Interviewer: What is the target, and where does the binder sit?

Designer: It is a bacterial cytoplasmic protein, or possibly one domain of it. The site is mostly loops, mixing acidic and hydrophobic residues. Every structure and verdict on binding here comes from computation, not measurement.

Interviewer: The target sequence is: MVIYDPEYLQQAHRASIFHKTQIEQSDICGCFYCLGIFYPDGILEWTDQENSAGETAWCPLCAMDAVIGSASGFPVTDRGFLIQMNAKWFSSDDDDETDE

The starting minibinder, 87 residues long, is: QEARFEVKAKTELRDLEKHLRYFARRRGLRGSRRGNVFVLRNKNGNPVFRIRAGNYVRIIVRSKDKLEFLSLLRFAKQIIKIILLQQ

Computed backbone of the complex, before any changes:
Amino acid sequence: MVIYDPEYLQQAHRASIFHKTQIEQSDICGCFYCLGIFYPDGILEWTDQENSAGETAWCPLCAMDAVIGSASGFPVTDRGFLIQMNAKWFSSDDDDETDE
Amino acid sequence: QEARFEVKAKTELRDLEKHLRYFARRRGLRGSRRGNVFVLRNKNGNPVFRIRAGNYVRIIVRSKDKLEFLSLLRFAKQIIKIILLQQ
């Protein structure tokens, strides 16, 4: 399995937001929350309509705003890539700690 | 402006916390949890999003900034969708 560099995964995350034009130019999309893979026309809902940089897709499978399109140049169908993105952005360490 | 949402769906705040913290991280908001309540605060320290989970879910969105309010309103709708998908 290819091991992705943290800087590469950080850059990939920027492709998951304000990306409607790029998504519409993509052949395929991946979600790094649920690891689902789907066509761009399967996307049902968008957010960030007020942002001049563009809208952000919600995953049609899990509703998370964790979608990257293939036009980004990132390997969105590589399960290893999606798994490593999931680990970086949705790690449980911070989630388990605070109970104020 | 303020909006309130109530969803008759039993859920644990633990099951939502990853979504809440991820949204906060992407928007520069500070998240904190106390019991069954999770609060998002903006950079000024103002509570702009509050959610209580349990036998039902209550969400309050509050902001003086129109664009911030609209963004959080959409997030409230996203969270509701996530909750319903888990049922």

What happens with R26E and S32E?

Designer: Binder Arg26, in helix 1, forms a salt bridge with target Asp65 and contacts His13, Ser16 and Ile17. Ser32, in strand 2, grazes target Glu100. The predicted effect is neutral, so the starting design stays. Glu26 hydrogen-bonds to target His13, and Glu32 has no lasting partner. The contacts don't explain why losing the bridge is tolerated.

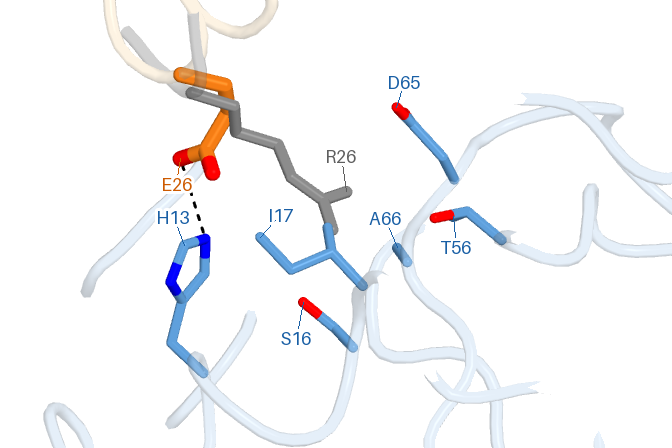
R26E near target His13, Ser16 and Asp65, with the old side chain gray, the new one orange and target residues blue. Only one of the repeated predictions is pictured each time, with dashes for its possible hydrogen bonds; the description keeps to bonds found in a majority of the models.

Interviewer: How about S32N with Q78K?

Designer: Ser32 is peripheral, while Gln78, in helix 2, rests against target Trp58 and hydrogen-bonds to the Ala63 backbone. This mutant is predicted to destabilize the complex. It cannot be placed reliably, but lysine may be a poor substitute for the neutral amide.

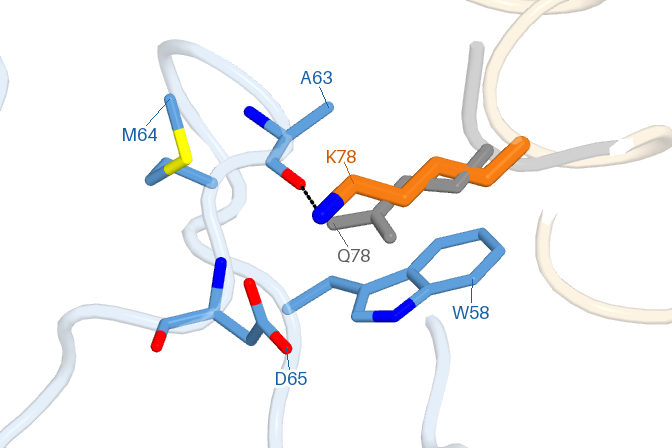
Q78K beside target Trp58 and Ala63.

Interviewer: And R33S with Q78R?

Designer: Gln78 changes again, along with Arg33, which brushes target Asp99 and Glu100. The predicted effect is negative. No dependable pose emerges, though a long, charged side chain may fit badly at 78.

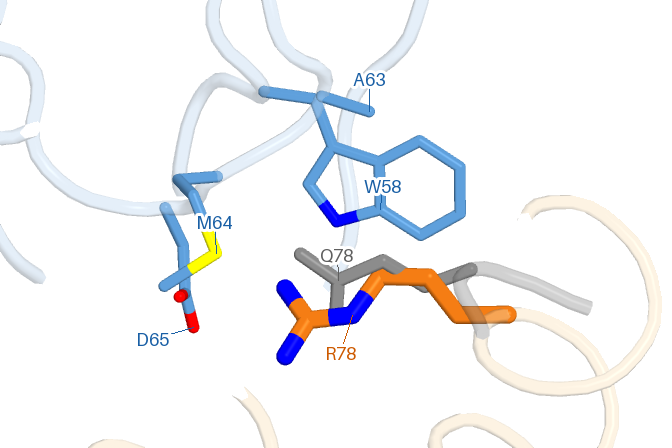
Q78R beside target Trp58 and Ala63.

Interviewer: What do Y22I and R27H do?

Designer: In helix 1, Tyr22 hydrogen-bonds to target His13 and lies against Phe32, Met64, Asp65 and Phe90. Binder Arg27 pairs with target Asp48. Replacing both is predicted to destabilize the complex. The new geometry is uncertain, and losing either the ring or the charge could be responsible.

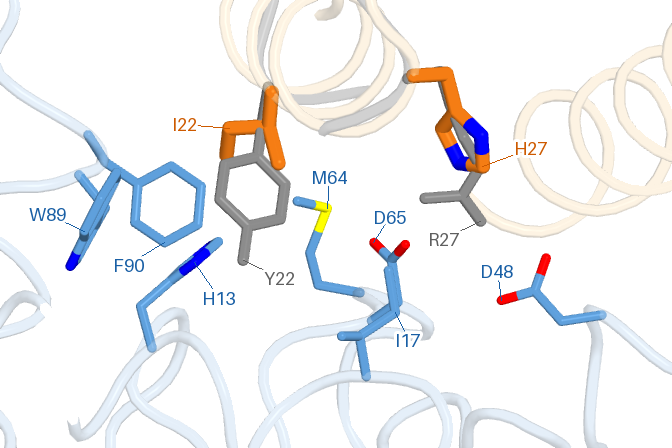
Y22I and R27H laid onto the earlier pose, near target His13, Asp48 and Phe90.

Interviewer: What about S71L?

Designer: Ser71, in helix 2, lightly touches target Glu50. The predicted effect is strongly positive, making this the best design so far. Leu71 only skims target Asp48, but binder Leu70 now meets target Glu50. Leucine favors helices and may steady this stretch, since the contacts alone hardly explain so large a gain.

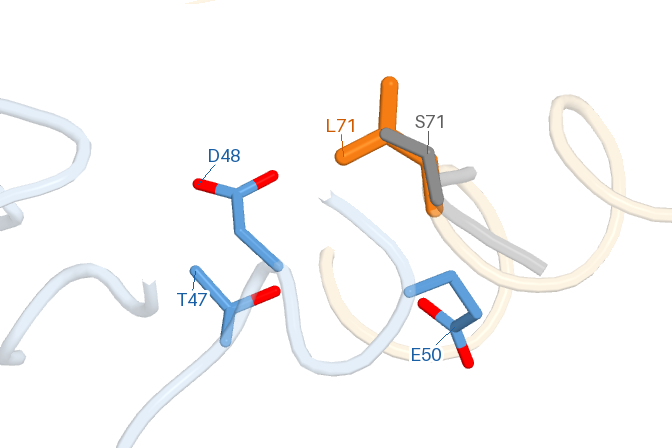
S71L near target Asp48 and Glu50.

Interviewer: On that background, what about H19W and Q78V?

Designer: His19, in helix 1, sits against target Tyr33 and Met64, and Gln78 here also hydrogen-bonds to target Asp65. The pair is predicted to destabilize the complex greatly. Trp19 reaches target Trp58 and Ala63, Val78 makes no hydrogen bonds, and contacts shift along both helices. Added bulk, lost polarity or both may be the cause.

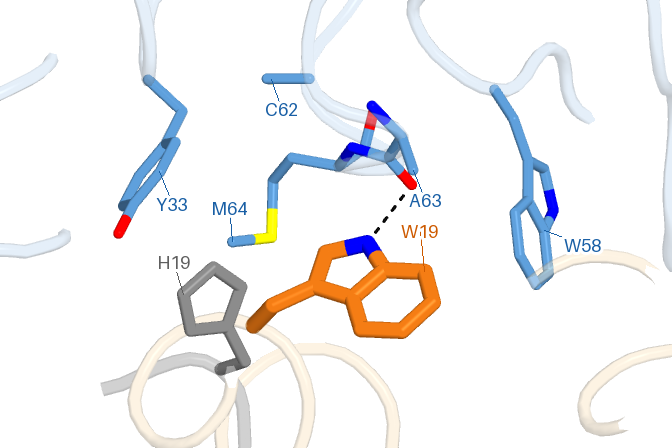
H19W among target Tyr33, Trp58, Ala63 and Met64.

Interviewer: And R74T with K77I?

Designer: In helix 2, Arg74 contacts target Thr47 and Gln49 and forms a salt bridge with Glu50, while binder Lys77 grazes target Trp58. The predicted effect is strongly negative. Thr74 leans on target Trp58, which Ile77 scarcely reaches, so the loop around Thr47 probably loses an anchor.

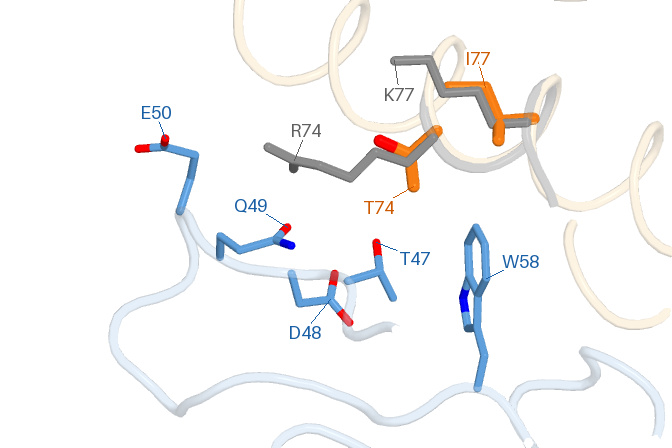
R74T and K77I near target Thr47, Gln49, Glu50 and Trp58.

Interviewer: What does S32K do?

Designer: Ser32 now lies against target Asp99. Predicted stability is essentially unchanged, and the substitution is not kept. Lys32 finds no steady partner, perhaps because the target's acidic tail is mobile.

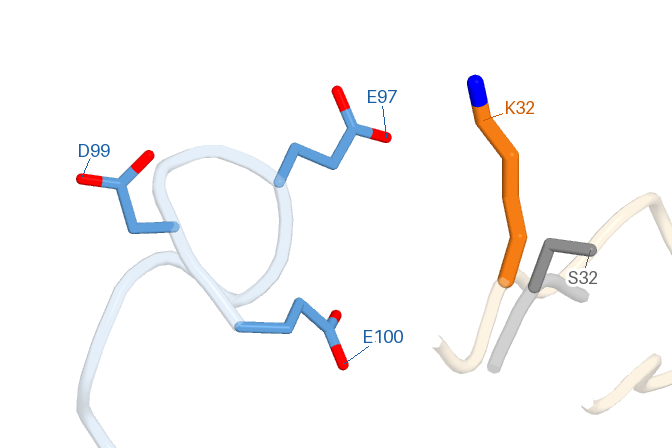
S32K near target Glu97, Asp99 and Glu100.

Interviewer: How do K18L and L85I fare?

Designer: Lys18, in helix 1, brushes target Phe90 and Ser92, and Leu85, in helix 2, touches target Cys62. The predicted effect is neutral, so neither carries forward. Leu18 settles against Phe90 and Ile85 retains Cys62, while binder Tyr22 loses its packing against target His13. These small changes may cancel.

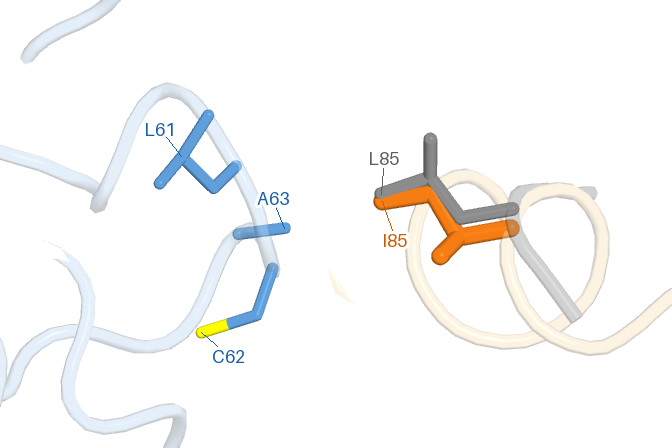
L85I beside target Cys62.

Interviewer: What about H19S with R74N?

Designer: His19 meets target Tyr33 and Met64, and Arg74 holds target Thr47, Gln49 and Glu50. This mutant is predicted to stabilize the complex and becomes the best design so far. Ser19 keeps Met64, Asn74 hydrogen-bonds to Thr47 and Gln49, and binder Ile82 gains target Ala63. The Glu50 salt bridge seems dispensable, though neither substitution can take sole credit.

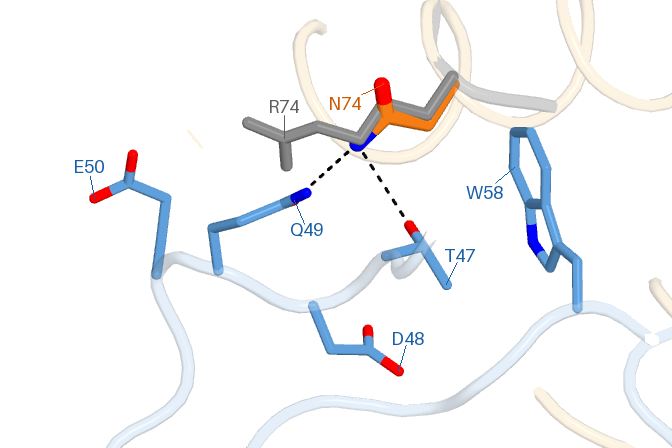
R74N beside target Thr47, Gln49 and Glu50.

Interviewer: And K77Q with Q78A?

Designer: Lys77 hardly reaches target Trp58, whereas Gln78 engages target Trp58, Ala63 and Asp65. A large negative effect is predicted. There is no trustworthy pose, but losing glutamine's hydrogen bonds is a plausible cause.

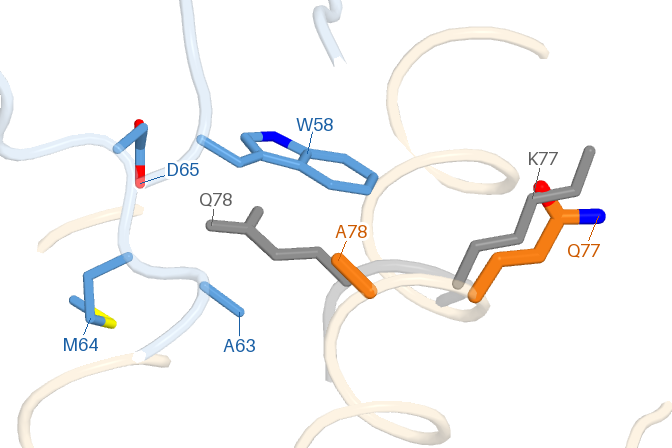
Q78A and K77Q laid onto the earlier pose, near target Trp58, Ala63 and Asp65.

Interviewer: What happens with E17Q and I82V?

Designer: Glu17, in helix 1, skims target Glu97, and Ile82, in helix 2, rests on target Ala63. The prediction barely moves, and neither is kept. Gln17 hydrogen-bonds to the target's Asp94 backbone, while Asn74 loses its bond to target Gln49. Val82 still covers Ala63, so a similar branched side chain apparently suffices.

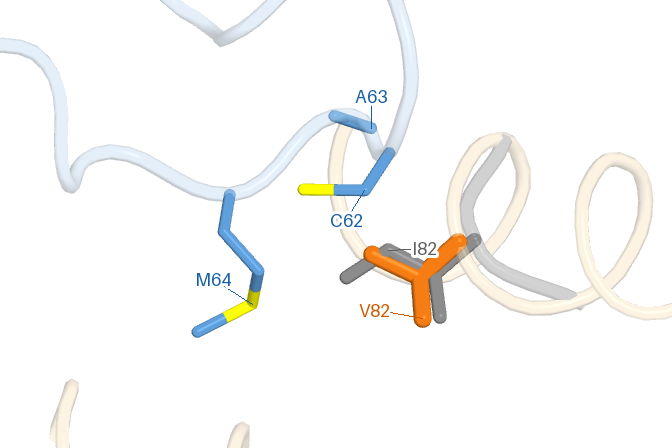
I82V beside target Ala63.

Interviewer: How about R21Y with I82A?

Designer: Arg21, in helix 1, grazes target Glu97, and Ile82 has its Ala63 contact. Together the substitutions are predicted to destabilize the complex. Tyr21 has no stable partner, and Ala82 only brushes target Cys62 and Ala63. Alanine may be too small, although losing arginine near the acidic tail could contribute.

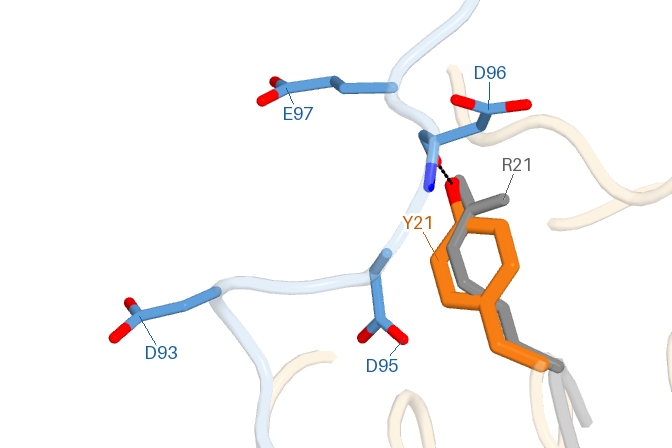
R21Y near target Asp95, Asp96 and Glu97.

Interviewer: What does R26E do alone?

Designer: Arg26 contacts target His13 and Ile17, hydrogen-bonds to Ser16 and pairs with Asp65. The predicted effect is strongly negative, and the binder has no reliable placement. Repulsion from Asp65 is plausible, but the same substitution alongside S32E was neutral in the starting design, so its cost seems to depend on context.

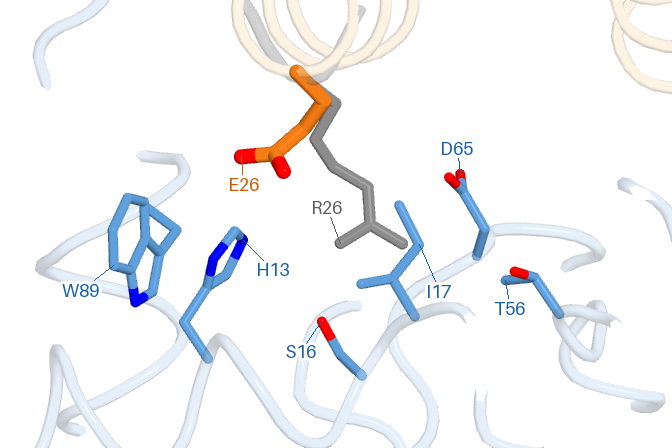
R26E laid onto the earlier pose, near target His13, Ser16 and Asp65.

Interviewer: And Y22Q with L85K?

Designer: Tyr22 meets target His13 and Phe90, and Leu85 covers target Cys62. This mutant is predicted to destabilize the complex severely. Its pose is unresolved, but both substitutions put polar groups where hydrophobic packing probably helps.

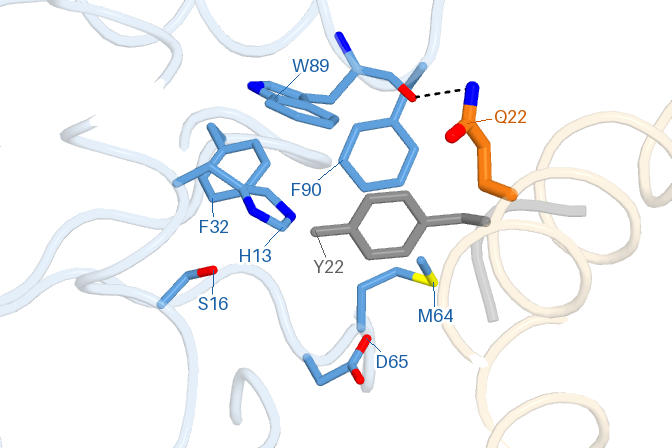
Y22Q near target His13 and Phe90.

Interviewer: What about S19P with L29F?

Designer: Ser19 touches target Met64, while Leu29, in a binder loop, has no steady target contact. The predicted effect is positive, and this becomes the best design so far. Pro19 keeps Met64, and Phe29 stays off the interface. Binder Lys81 and Leu85 gain packing against target Glu45 and Ala63, respectively. Proline usually disrupts helices, but either substitution might subtly reseat the binder.

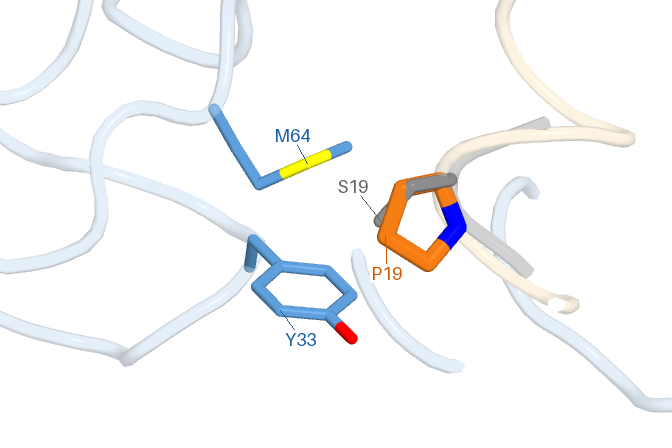
S19P near target Tyr33 and Met64.

Interviewer: How do R21N and I82W fare?

Designer: Arg21 now brushes target Asp95 and Asp96, and Ile82 remains on target Ala63. Here the predicted effect is negative. Asn21 makes no lasting contact, Trp82 reaches target Tyr33 and Met64, and the packing just gained by Lys81 and Leu85 disappears. The large ring may displace its neighbors.

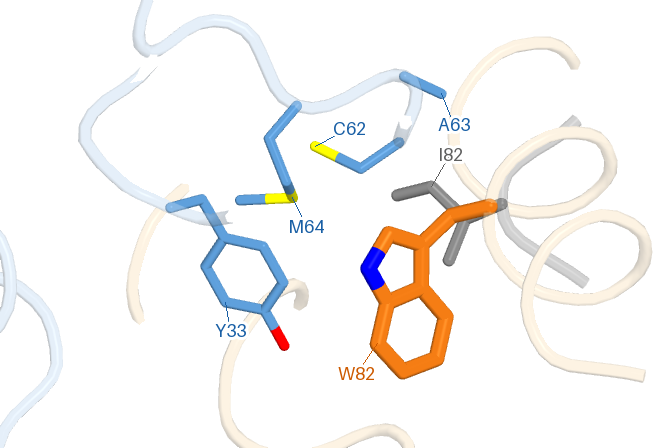
I82W among target Tyr33, Ala63 and Met64.

Interviewer: And S32F with K81R?

Designer: Ser32 skims target Glu97, while Lys81 forms a salt bridge with target Glu45 and touches Ala63. No appreciable change is predicted, so neither is retained. Phe32 lies against target Glu100, and Arg81 keeps both of lysine's partners, suggesting that either positive side chain serves.

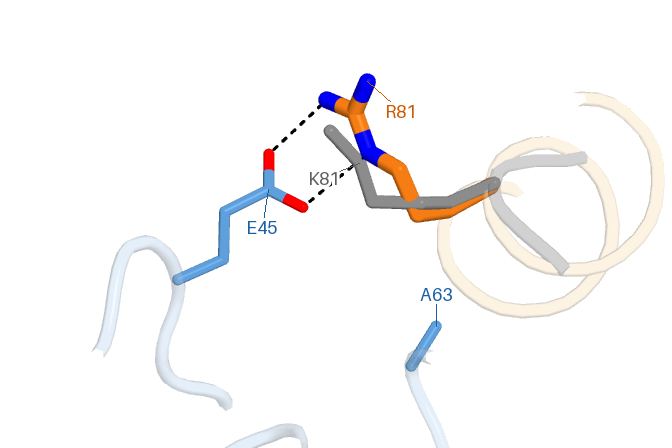
K81R beside target Glu45 and Ala63.

Interviewer: Which design ranks highest overall?

Designer: The one carrying H19P, L29F, S71L and R74N, which together are predicted to stabilize the complex greatly relative to the start. Its sequence is: QEARFEVKAKTELRDLEKPLRYFARRRGFRGSRRGNVFVLRNKNGNPVFRIRAGNYVRIIVRSKDKLEFLLLLNFAKQIIKIILLQQ

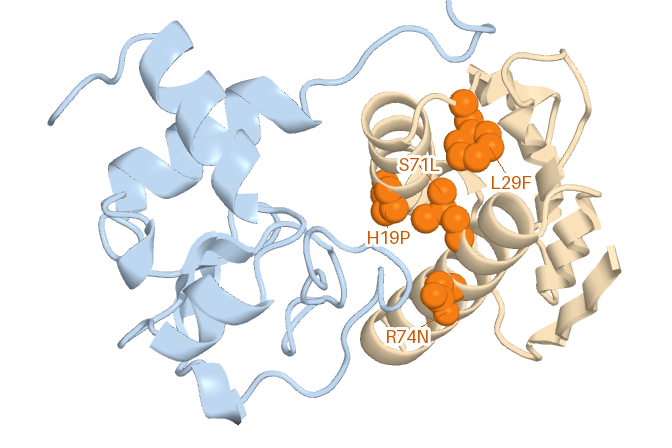
The final complex, with the target pale blue, the binder pale orange and side chains that differ from the start as orange spheres.

Interviewer: What does this target want from a binder?

Designer: The predictions favor two helices that combine packing with positive charges facing the target's acids. On helix 1, that means aromatic Tyr22 against target His13 and Phe90, Arg26 and Arg27 opposite target Asp65 and Asp48, and a compact residue at 19 beside target Met64.

On helix 2, they favor leucine at 71, the only gain traced to a single substitution, and a side chain at 74 that hydrogen-bonds to the target's Thr47 loop. Glutamine suits 78, beside target Trp58, and a positive residue at 81 matches target Glu45. Medium aliphatic residues at 82 and 85 cover target Cys62 and Ala63.

They disfavor replacing Tyr22 or Gln78, tryptophan at 19 or 82, alanine at 82, threonine at 74 and lysine at 85, though all of that evidence comes from paired substitutions. Glutamate at 26 is risky, and varying binder position 32 brings no predicted gain.